# Side-chain swaps in a minibinder against a DUF695 domain-containing protein

The target was a DUF695 domain-containing protein from Ferrimonas aestuarii.

Target sequence: MRIITFFIIWIITMPTISEESRYFVAEGLEDGNVVVYRAPQSVPSGTLESTYPTLINIYWPFDSNDSGMPSPDINDQLALFENTTSSLDAAGISHLMLVVTGNGRKEWIWYVNDVESWLDQFNSLLSAHDVFPIELEMEVDEDWSTYHQFIESTKGI

Starting minibinder sequence: MSDLKVYSGEQLLNAARVLRRAAGVENPDAPQALSFVIDIFESSETLAEAVADAREYYDENGELDEEVEAALELLESLIR

Modelled complex:
Amino acid sequence: MRIITFFIIWIITMPTISEESRYFVAEGLEDGNVVVYRAPQSVPSGTLESTYPTLINIYWPFDSNDSGMPSPDINDQLALFENTTSSLDAAGISHLMLVVTGNGRKEWIWYVNDVESWLDQFNSLLSAHDVFPIELEMEVDEDWSTYHQFIESTKGI
Amino acid sequence: MSDLKVYSGEQLLNAARVLRRAAGVENPDAPQALSFVIDIFESSETLAEAVADAREYYDENGELDEEVEAALELLESLIR
């Protein structure tokens, strides 16, 4: 008996950005668990990195399966959060440059133009939802060195 | 040097097309490939069942050609 239909029907919902080839996915290991990375292949066209000098890391720990990955229910909440904040990924505001999933957490790494304005918009977007279990860490990274070091680590492939 | 395995958007789109064709969907929408990645690649368990079902579907219908086999092998390598 074939049990294909429900999983694949789920795929045909919600369109996203039409340029999927701009992104790439990488996977590695962390303490024996698979960790998945998603990132743009390069700095967005027309972007001067020094105008987005603040790195904000959003961290969401979760109860995970044996491999460190989120359950479907947890992933629905992770996706809701990412979709809720997706309008911040825009010229003049910020760029989402790395997403890390696995080993019991998800992280979103943003480069931000103006922190106060960004946080105001971020909190406004989240106000329509129940509280998400996230933590934010910030640092100055005018050269986008965290992103570029990740990109360099993929060149051995 | 990290032990990273890298996948292009084209590889992921081809894999999504294999799964959607197995479910009877003829023209997979390219904008849905990222949603496919988020729902399957960055989540637990459901990929293994979908891949096993798709392999059985193509095998039972005599449609395991080289392109389908390559796509199934990619998806099987992603299972966590």

All structures and binding changes described here were computed, not measured, and reflect how a structure prediction model scored each variant's interface.

## Ser43 to Arg

Swapping Ser43 to Arg in the binder's second helix was predicted to be harmless. Like the serine, the arginine packed against target Asn75, and it added a salt bridge to target Asp76 as the pose shifted. The new charge pair brought no net gain, and the starting design was kept.

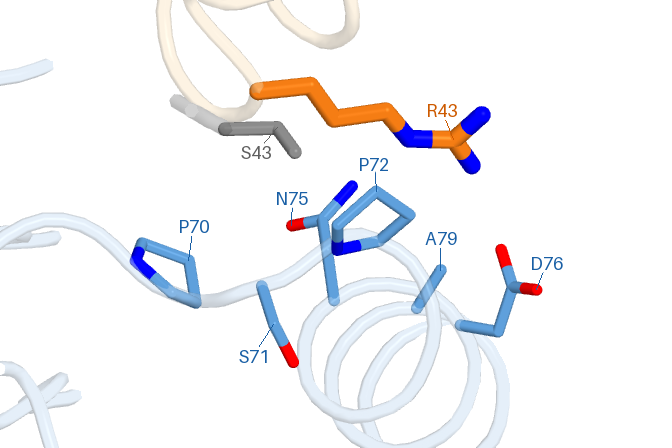
Ser43 to Arg near target Asn75 and Asp76, with the old side chain in gray, the new one in orange and target residues in blue. Only one of the repeated predictions is pictured each time, with dashes for its possible hydrogen bonds; only those that persist from model to model count as bonds in the text.

## Phe41 to His

Changing Phe41 to His, also in the second helix, was expected to hurt. The phenylalanine had only grazed target Val36 and Met69, yet the mutant could not be placed with confidence. A more polar ring may have suited these hydrophobic neighbours poorly.

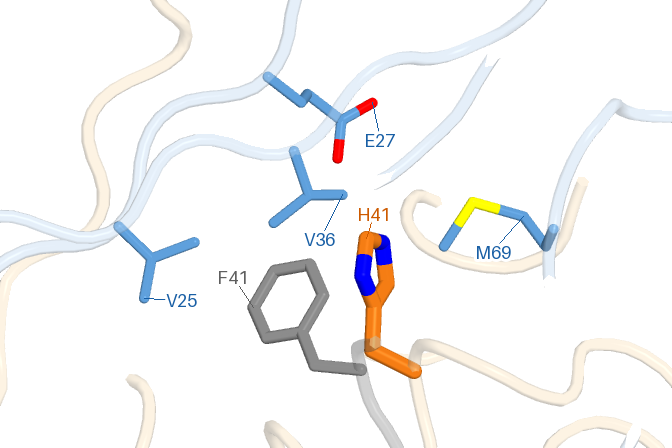
Phe41 to His, overlaid on the earlier pose, with target Val25, Glu27, Val36 and Met69.

## Val37 to Trp

The Val37 to Trp mutant ranked level with the starting design, which was retained. The valine had lightly touched target Val25, whereas the tryptophan made no consistent contact, so its extra bulk apparently went unused.

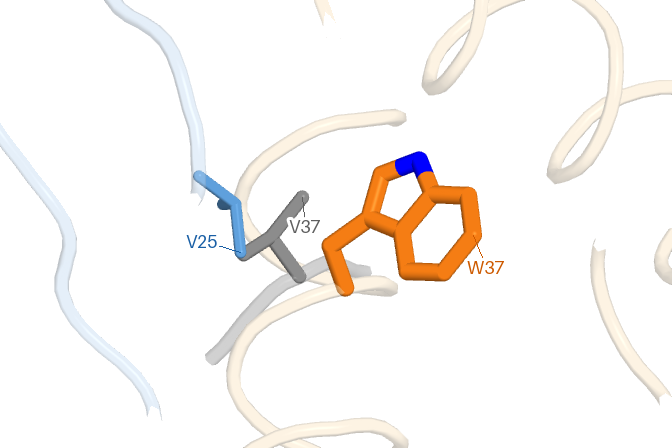
Val37 to Trp beside target Val25.

## Asp3 to Asn and Asp39 to Tyr

Together, Asp3 to Asn and Asp39 to Tyr were predicted to boost binding greatly, and this mutant became the best design so far. Binder residue 3, in a loop, brushed target Glu27 and Gly28 both before and after. In the second helix, Asp39 had scarcely reached target Trp10 and Asn75, but Tyr39 packed against target Ile12 and hydrogen-bonded to target Asp76. Binder Val6 lost its contact with target Thr154.

Tyrosine offers both a packing surface and a hydrogen-bond donor, and each swap removed a negative charge from near an acidic target residue. Either swap could have contributed, since neither was tested alone.

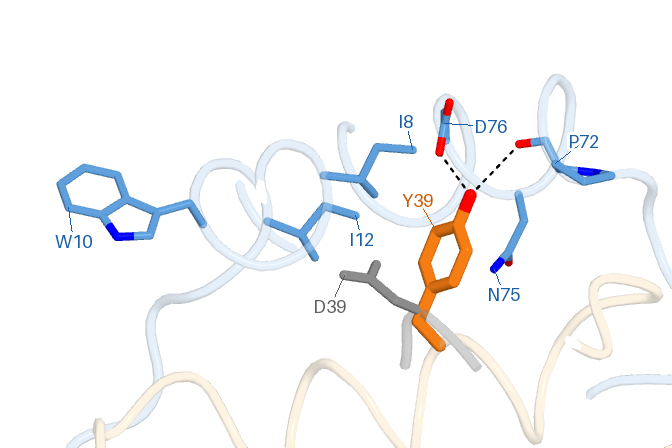
Asp39 to Tyr among target Trp10, Ile12, Asn75 and Asp76.

## Gly9 to Asp and Ser43 to Leu

Combining Gly9 to Asp with Ser43 to Leu gave a mutant far inferior by the score. Gly9, in the binder's first helix, had lain at the edge of target Tyr23 and Phe24, while Ser43 had packed against target Asn75. No reliable pose emerged, and the damage could not be assigned to either swap.

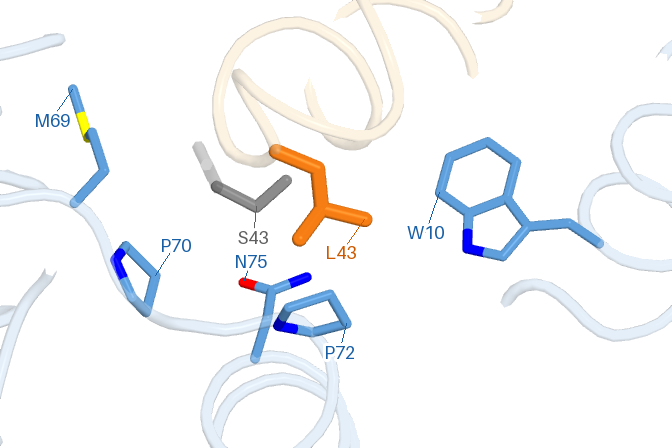
Ser43 to Leu with target Met69, Pro70, Pro72 and Asn75.

## Tyr39 to Ile and Leu47 to Ser

The mutant carrying Tyr39 to Ile and Leu47 to Ser ranked lower than the best design so far. Ile39 packed on target Trp10, giving up the tyrosine's contact with target Ile12 and its hydrogen bond to target Asp76. Residue 47, in the binder's third helix, had no lasting target contact in either form. Losing the tyrosine was a plausible cause, although the serine might also have weakened the binder's own packing.

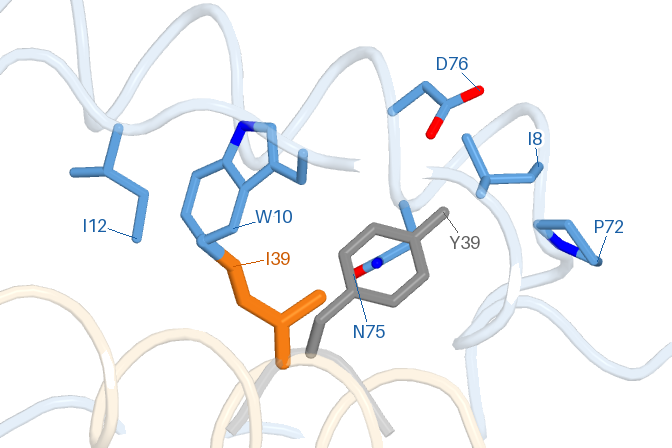
Tyr39 to Ile with target Trp10, Ile12 and Asp76.

## Ser35 to His

Ser35 to His, in the second helix, was predicted to be very harmful. A faint contact with target Met14 gave way to an equally faint one with target Asn83, and the pose shifted. Binder Val6 regained target Thr154, but binder Ser44 lost its hydrogen bonds to the backbone of target Pro70. The larger side chain seemed to displace the binder while gaining little itself.

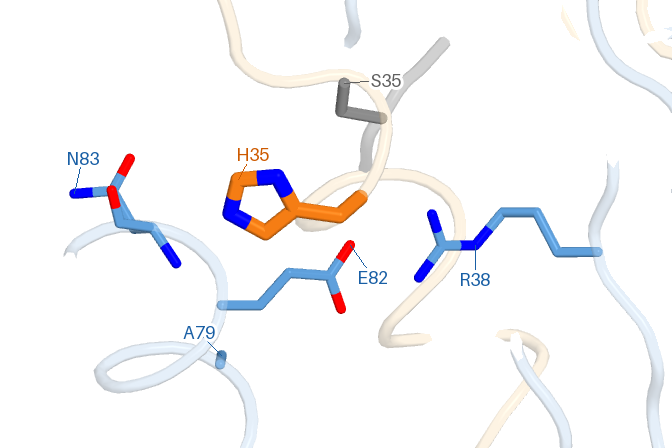
Ser35 to His in the mutant's pose, with target Arg38, Ala79, Glu82 and Asn83.

## Leu34 to Pro

Replacing Leu34 with Pro was expected to hurt severely. The leucine had just reached target Glu20, and the proline packed against target Ile17, but the hydrogen bonds from binder Ser44 to target Pro70 again disappeared. Proline lacks a backbone amide hydrogen and restricts the chain, so it may have disturbed the second helix.

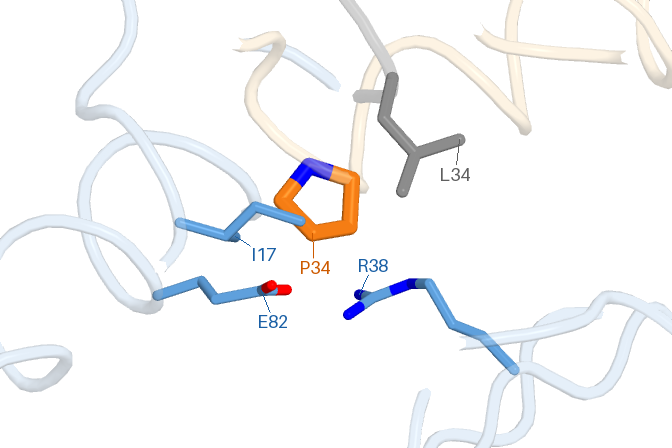
Leu34 to Pro in the mutant's pose, with target Ile17, Arg38 and Glu82.

## Glu42 to Phe

The Glu42 to Phe swap was predicted to be helpful and was carried forward in the best design so far. The glutamate had formed salt bridges with target Arg38 and Lys106 and packed on target Thr101. In a shifted pose, the phenylalanine lay against target Glu27 and Val36 instead. Binder Leu34 gained packing on target Val25, and binder Ile38 on target Val25 and Val36.

Some packing was lost, namely binder Tyr7 on target Glu27, binder Phe41 on target Val25 and binder Ser43 on target Asn75. Hydrophobic coverage of the target's strands evidently outweighed these contacts and both salt bridges.

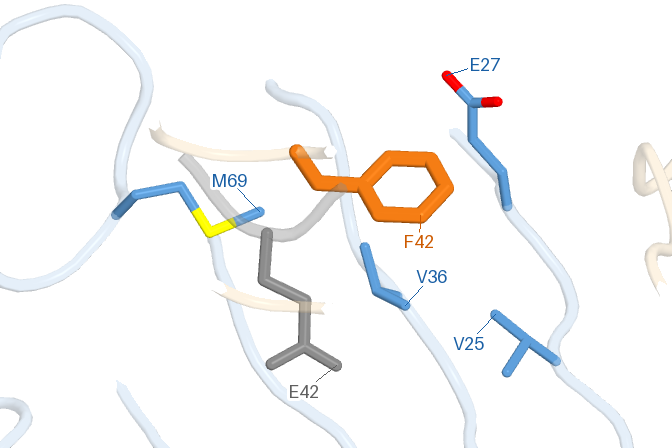
Glu42 to Phe in the mutant's pose, with target Val25, Glu27, Val36 and Met69.

## Phe42 to Tyr

Phe42 to Tyr was predicted to diminish binding sharply. The ring left target Glu27 and Val36 for target Met69, and the pose moved. Binder Leu34 came off target Val25, binder Ser43 came off target Met69, and binder Tyr39 lost a hydrogen bond to the backbone of target Pro70. The added hydroxyl probably could not be accommodated where the phenylalanine had sat.

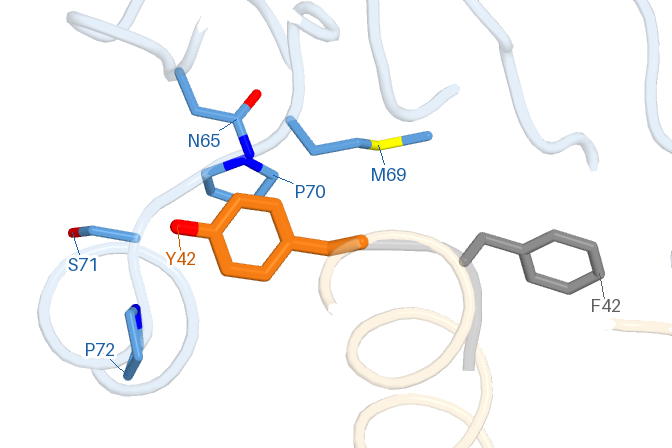
Phe42 to Tyr in the mutant's pose, with target Asn65, Met69 and Pro70.

## Pro31 to Val

With Pro31 swapped to Val, the design ranked far lower and had no dependable pose. This loop proline had made only marginal contact with target Met14, too little to explain the result. Its rigidity may have helped shape the approach to the binder's second helix.

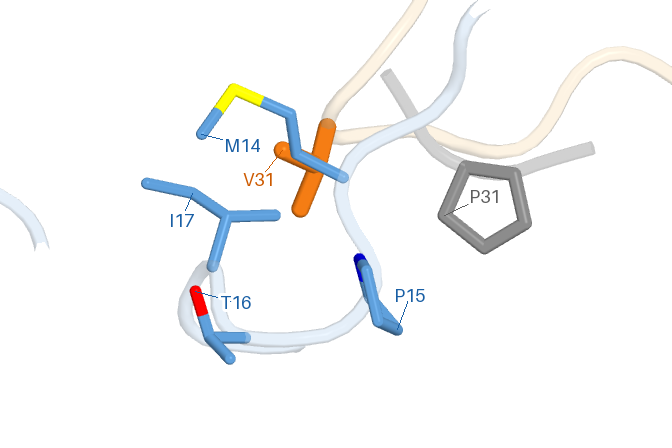
Pro31 to Val, overlaid on the earlier pose, with target Met14, Pro15, Thr16 and Ile17.

## Gly9 to Ala

The Gly9 to Ala mutant was superior by the score and became the best design so far. The glycine had by then formed a backbone hydrogen bond with target Tyr23, whereas the alanine packed against target Ser21. Binder Tyr39 lost its hydrogen bond to the backbone of target Pro70. A methyl group may have filled a small gap, and alanine also favors helical structure more than glycine does.

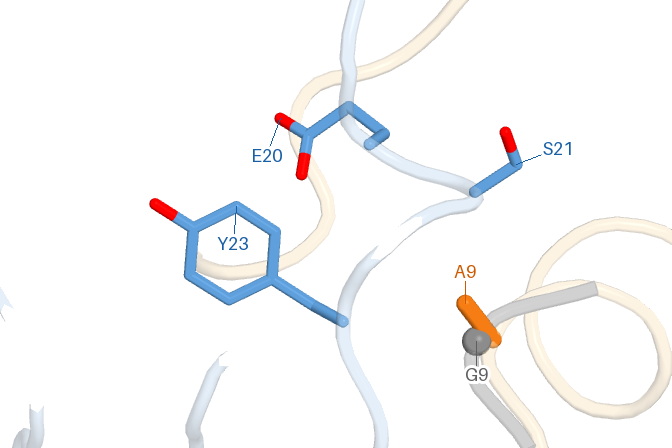
Gly9 to Ala beside target Glu20, Ser21 and Tyr23.

## Gln32 to Met and Leu34 to Pro

Pairing Gln32 to Met with Leu34 to Pro was predicted to be harmful. In its loop, Gln32 had skimmed target Ile9, Met14 and Glu20, and the methionine skimmed only Met14. Leu34 had made a backbone hydrogen bond to target Glu20 and packed on target Val25 and Arg38. Proline kept Arg38 and reached target Tyr23, but lost the other two contacts.

Elsewhere, binder Ser2 and Ala9 gained target Ser153 and Tyr23, respectively, while binder Val25 and Tyr39 lost target Trp10 and Pro70. The proline was a likely culprit given its earlier effect, though the methionine's share remained unknown.

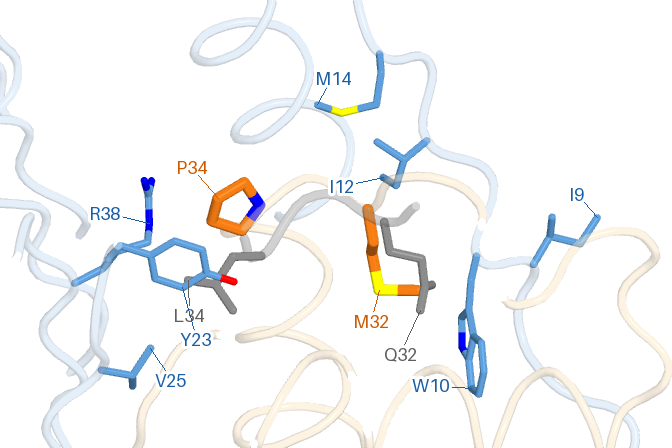
Gln32 to Met and Leu34 to Pro with target Met14, Tyr23, Val25 and Arg38.

## Ser35 to His

Made in the design that now carried Phe42 and Ala9, Ser35 to His ranked far lower. The serine had hardly touched target Arg38 and Glu82, while the histidine packed on target Ala79 and Glu82 and hydrogen-bonded to target Asn83. As the pose shifted, binder Phe41 gained target Val25, Glu27 and Val36. However, binder Ile38 lost target Val25 and Arg38, and binder Val25 lost target Trp10. The histidine's new contacts apparently came at the expense of more valuable packing.

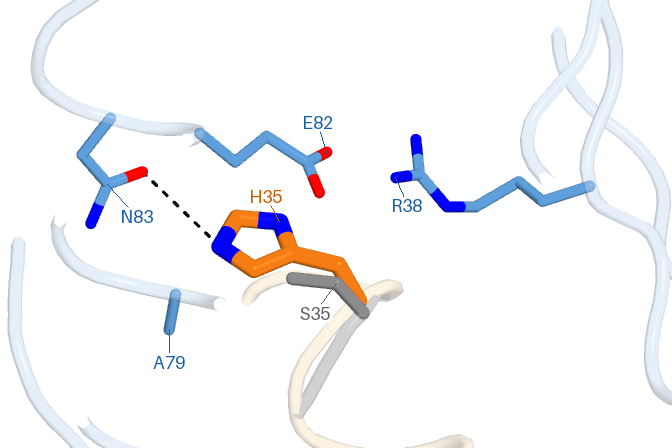
Ser35 to His with target Arg38, Ala79, Glu82 and Asn83.

## Gln32 to Lys

Gln32 to Lys was expected to hurt badly. No trustworthy pose was found, and the glutamine's slight contacts with target Ile9, Met14 and Glu20 offered no clear explanation.

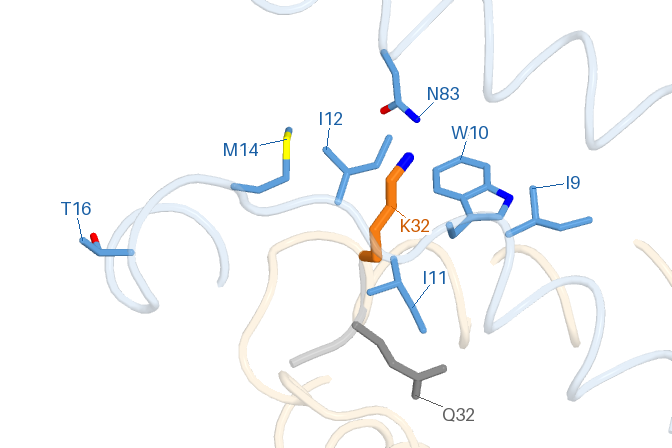
Gln32 to Lys with target Ile9, Trp10, Ile12 and Met14.

## Leu34 to Pro and Ser35 to His

The combination of Leu34 to Pro and Ser35 to His proved much inferior by the score. Pro34 packed on target Tyr23 and Arg38 without the leucine's links to target Glu20 and Val25, and His35 packed on target Ala79. In the altered pose, binder Ala9, Arg20 and Ile38 gained target Tyr23, Ile12 and Thr101, respectively. Binder Ile38 again left target Val25 and Arg38, and binder Val25 left target Trp10, so neither swap appeared to rescue the other.

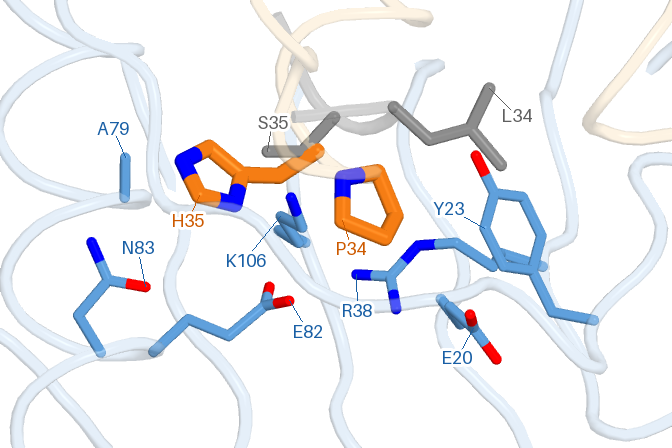
Leu34 to Pro and Ser35 to His with target Glu20, Tyr23, Arg38 and Ala79.

## Ala50 to Val

Ala50 to Val, in the third helix, was predicted to be neutral and was not adopted. The alanine had grazed target Thr5, whereas the valine packed on target Phe7. Binder Tyr39 gained hydrogen bonds to the backbone of target Pro70 and Ser71, and binder Asp53 met target Ile3. These gains may have been offset as binder Leu4 left target Tyr37 and binder Val25 left target Trp10.

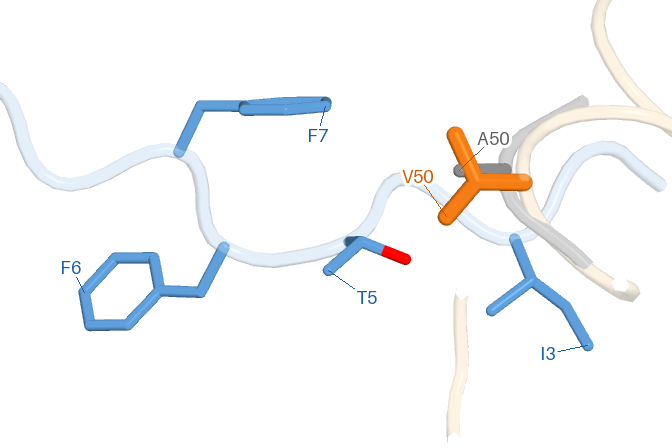
Ala50 to Val with target Ile3, Thr5, Phe6 and Phe7.

## Ala52 to Asp

Ala52 to Asp was predicted to diminish binding, although neither side chain made steady contact with the target. Binder Tyr39 gained a hydrogen bond to the backbone of target Pro70 but lost packing on target Pro72. Binder Val25 lost target Trp10, and binder Arg80 its salt bridge with target Glu27. The effect was presumably indirect, perhaps because aspartate suited the third helix less well than alanine.

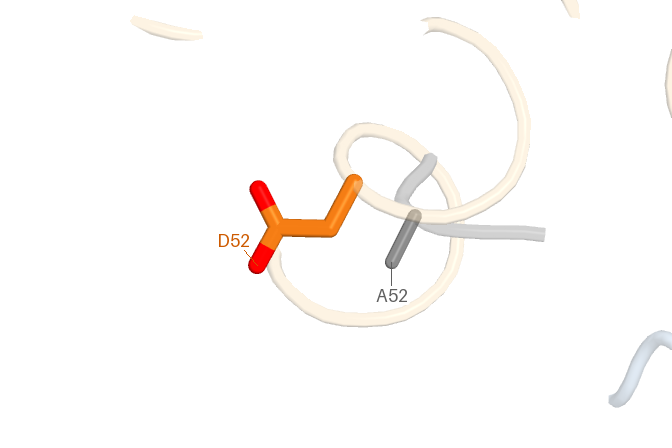
Ala52 to Asp, with no target residue close enough to be drawn.

## Ala9 to Leu

The Ala9 to Leu mutant ranked far below the best design so far. Alanine had packed against target Ser21, but leucine left the binder without a convincing pose. The site probably had room for a methyl group and little more, consistent with the poor showing of the mutant containing Asp9.

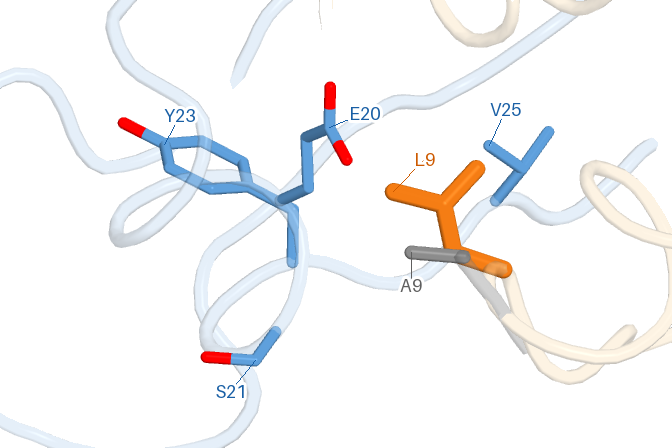
Ala9 to Leu, overlaid on the earlier pose, with target Glu20, Ser21, Tyr23 and Val25.

## What the predictions favored

The best design overall carried Asp3 to Asn, Gly9 to Ala, Asp39 to Tyr and Glu42 to Phe. It ranked far above the starting design, and its interface was predicted with confidence.

Final sequence: MSNLKVYSAEQLLNAARVLRRAAGVENPDAPQALSFVIYIFFSSETLAEAVADAREYYDENGELDEEVEAALELLESLIR

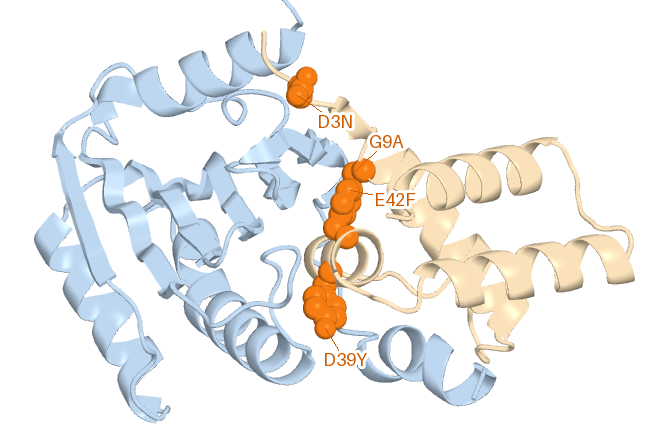
The final complex, with the target in pale blue, the binder in pale orange and side chains that differ from the start as orange spheres.

The modelled interface rested partly on positions that were never swapped. Binder Lys5 and Tyr7 paired through their backbones with target Glu27 and Val25, flanked by hydrophobic packing from binder Leu4, Val6 and Leu12. Binder Leu19, Arg20, Ala23, Val25, Phe36 and Ile40 lay along the target's N-terminal helix, and binder Asp53 and Arg80 formed salt bridges with target Arg2 and Glu27.

The predictions favored hydrophobic side chains on the binder's second helix, with Leu34, Ile38 and Phe42 covering the strand surface around target Val25, Val36 and Arg38. Position 42 did best with an aromatic ring lacking a hydroxyl. Tyrosine at 39, which finally lay against target Pro70 to Pro72 and Asn75, was also favored, though its contribution was never isolated. Small side chains suited binder positions 9 and 35, alanine and serine respectively, and Pro31, Gln32 and Phe41 were best left in place.

The predictions argued against proline at 34, histidine at 35 or 41, tyrosine at 42, valine at 31, lysine at 32, leucine at 9 and aspartate at 52. Added bulk at 37 or 50 and a new salt bridge at 43 offered no advantage, and extra local contacts were a poor trade when they pulled the second helix off the target's strands.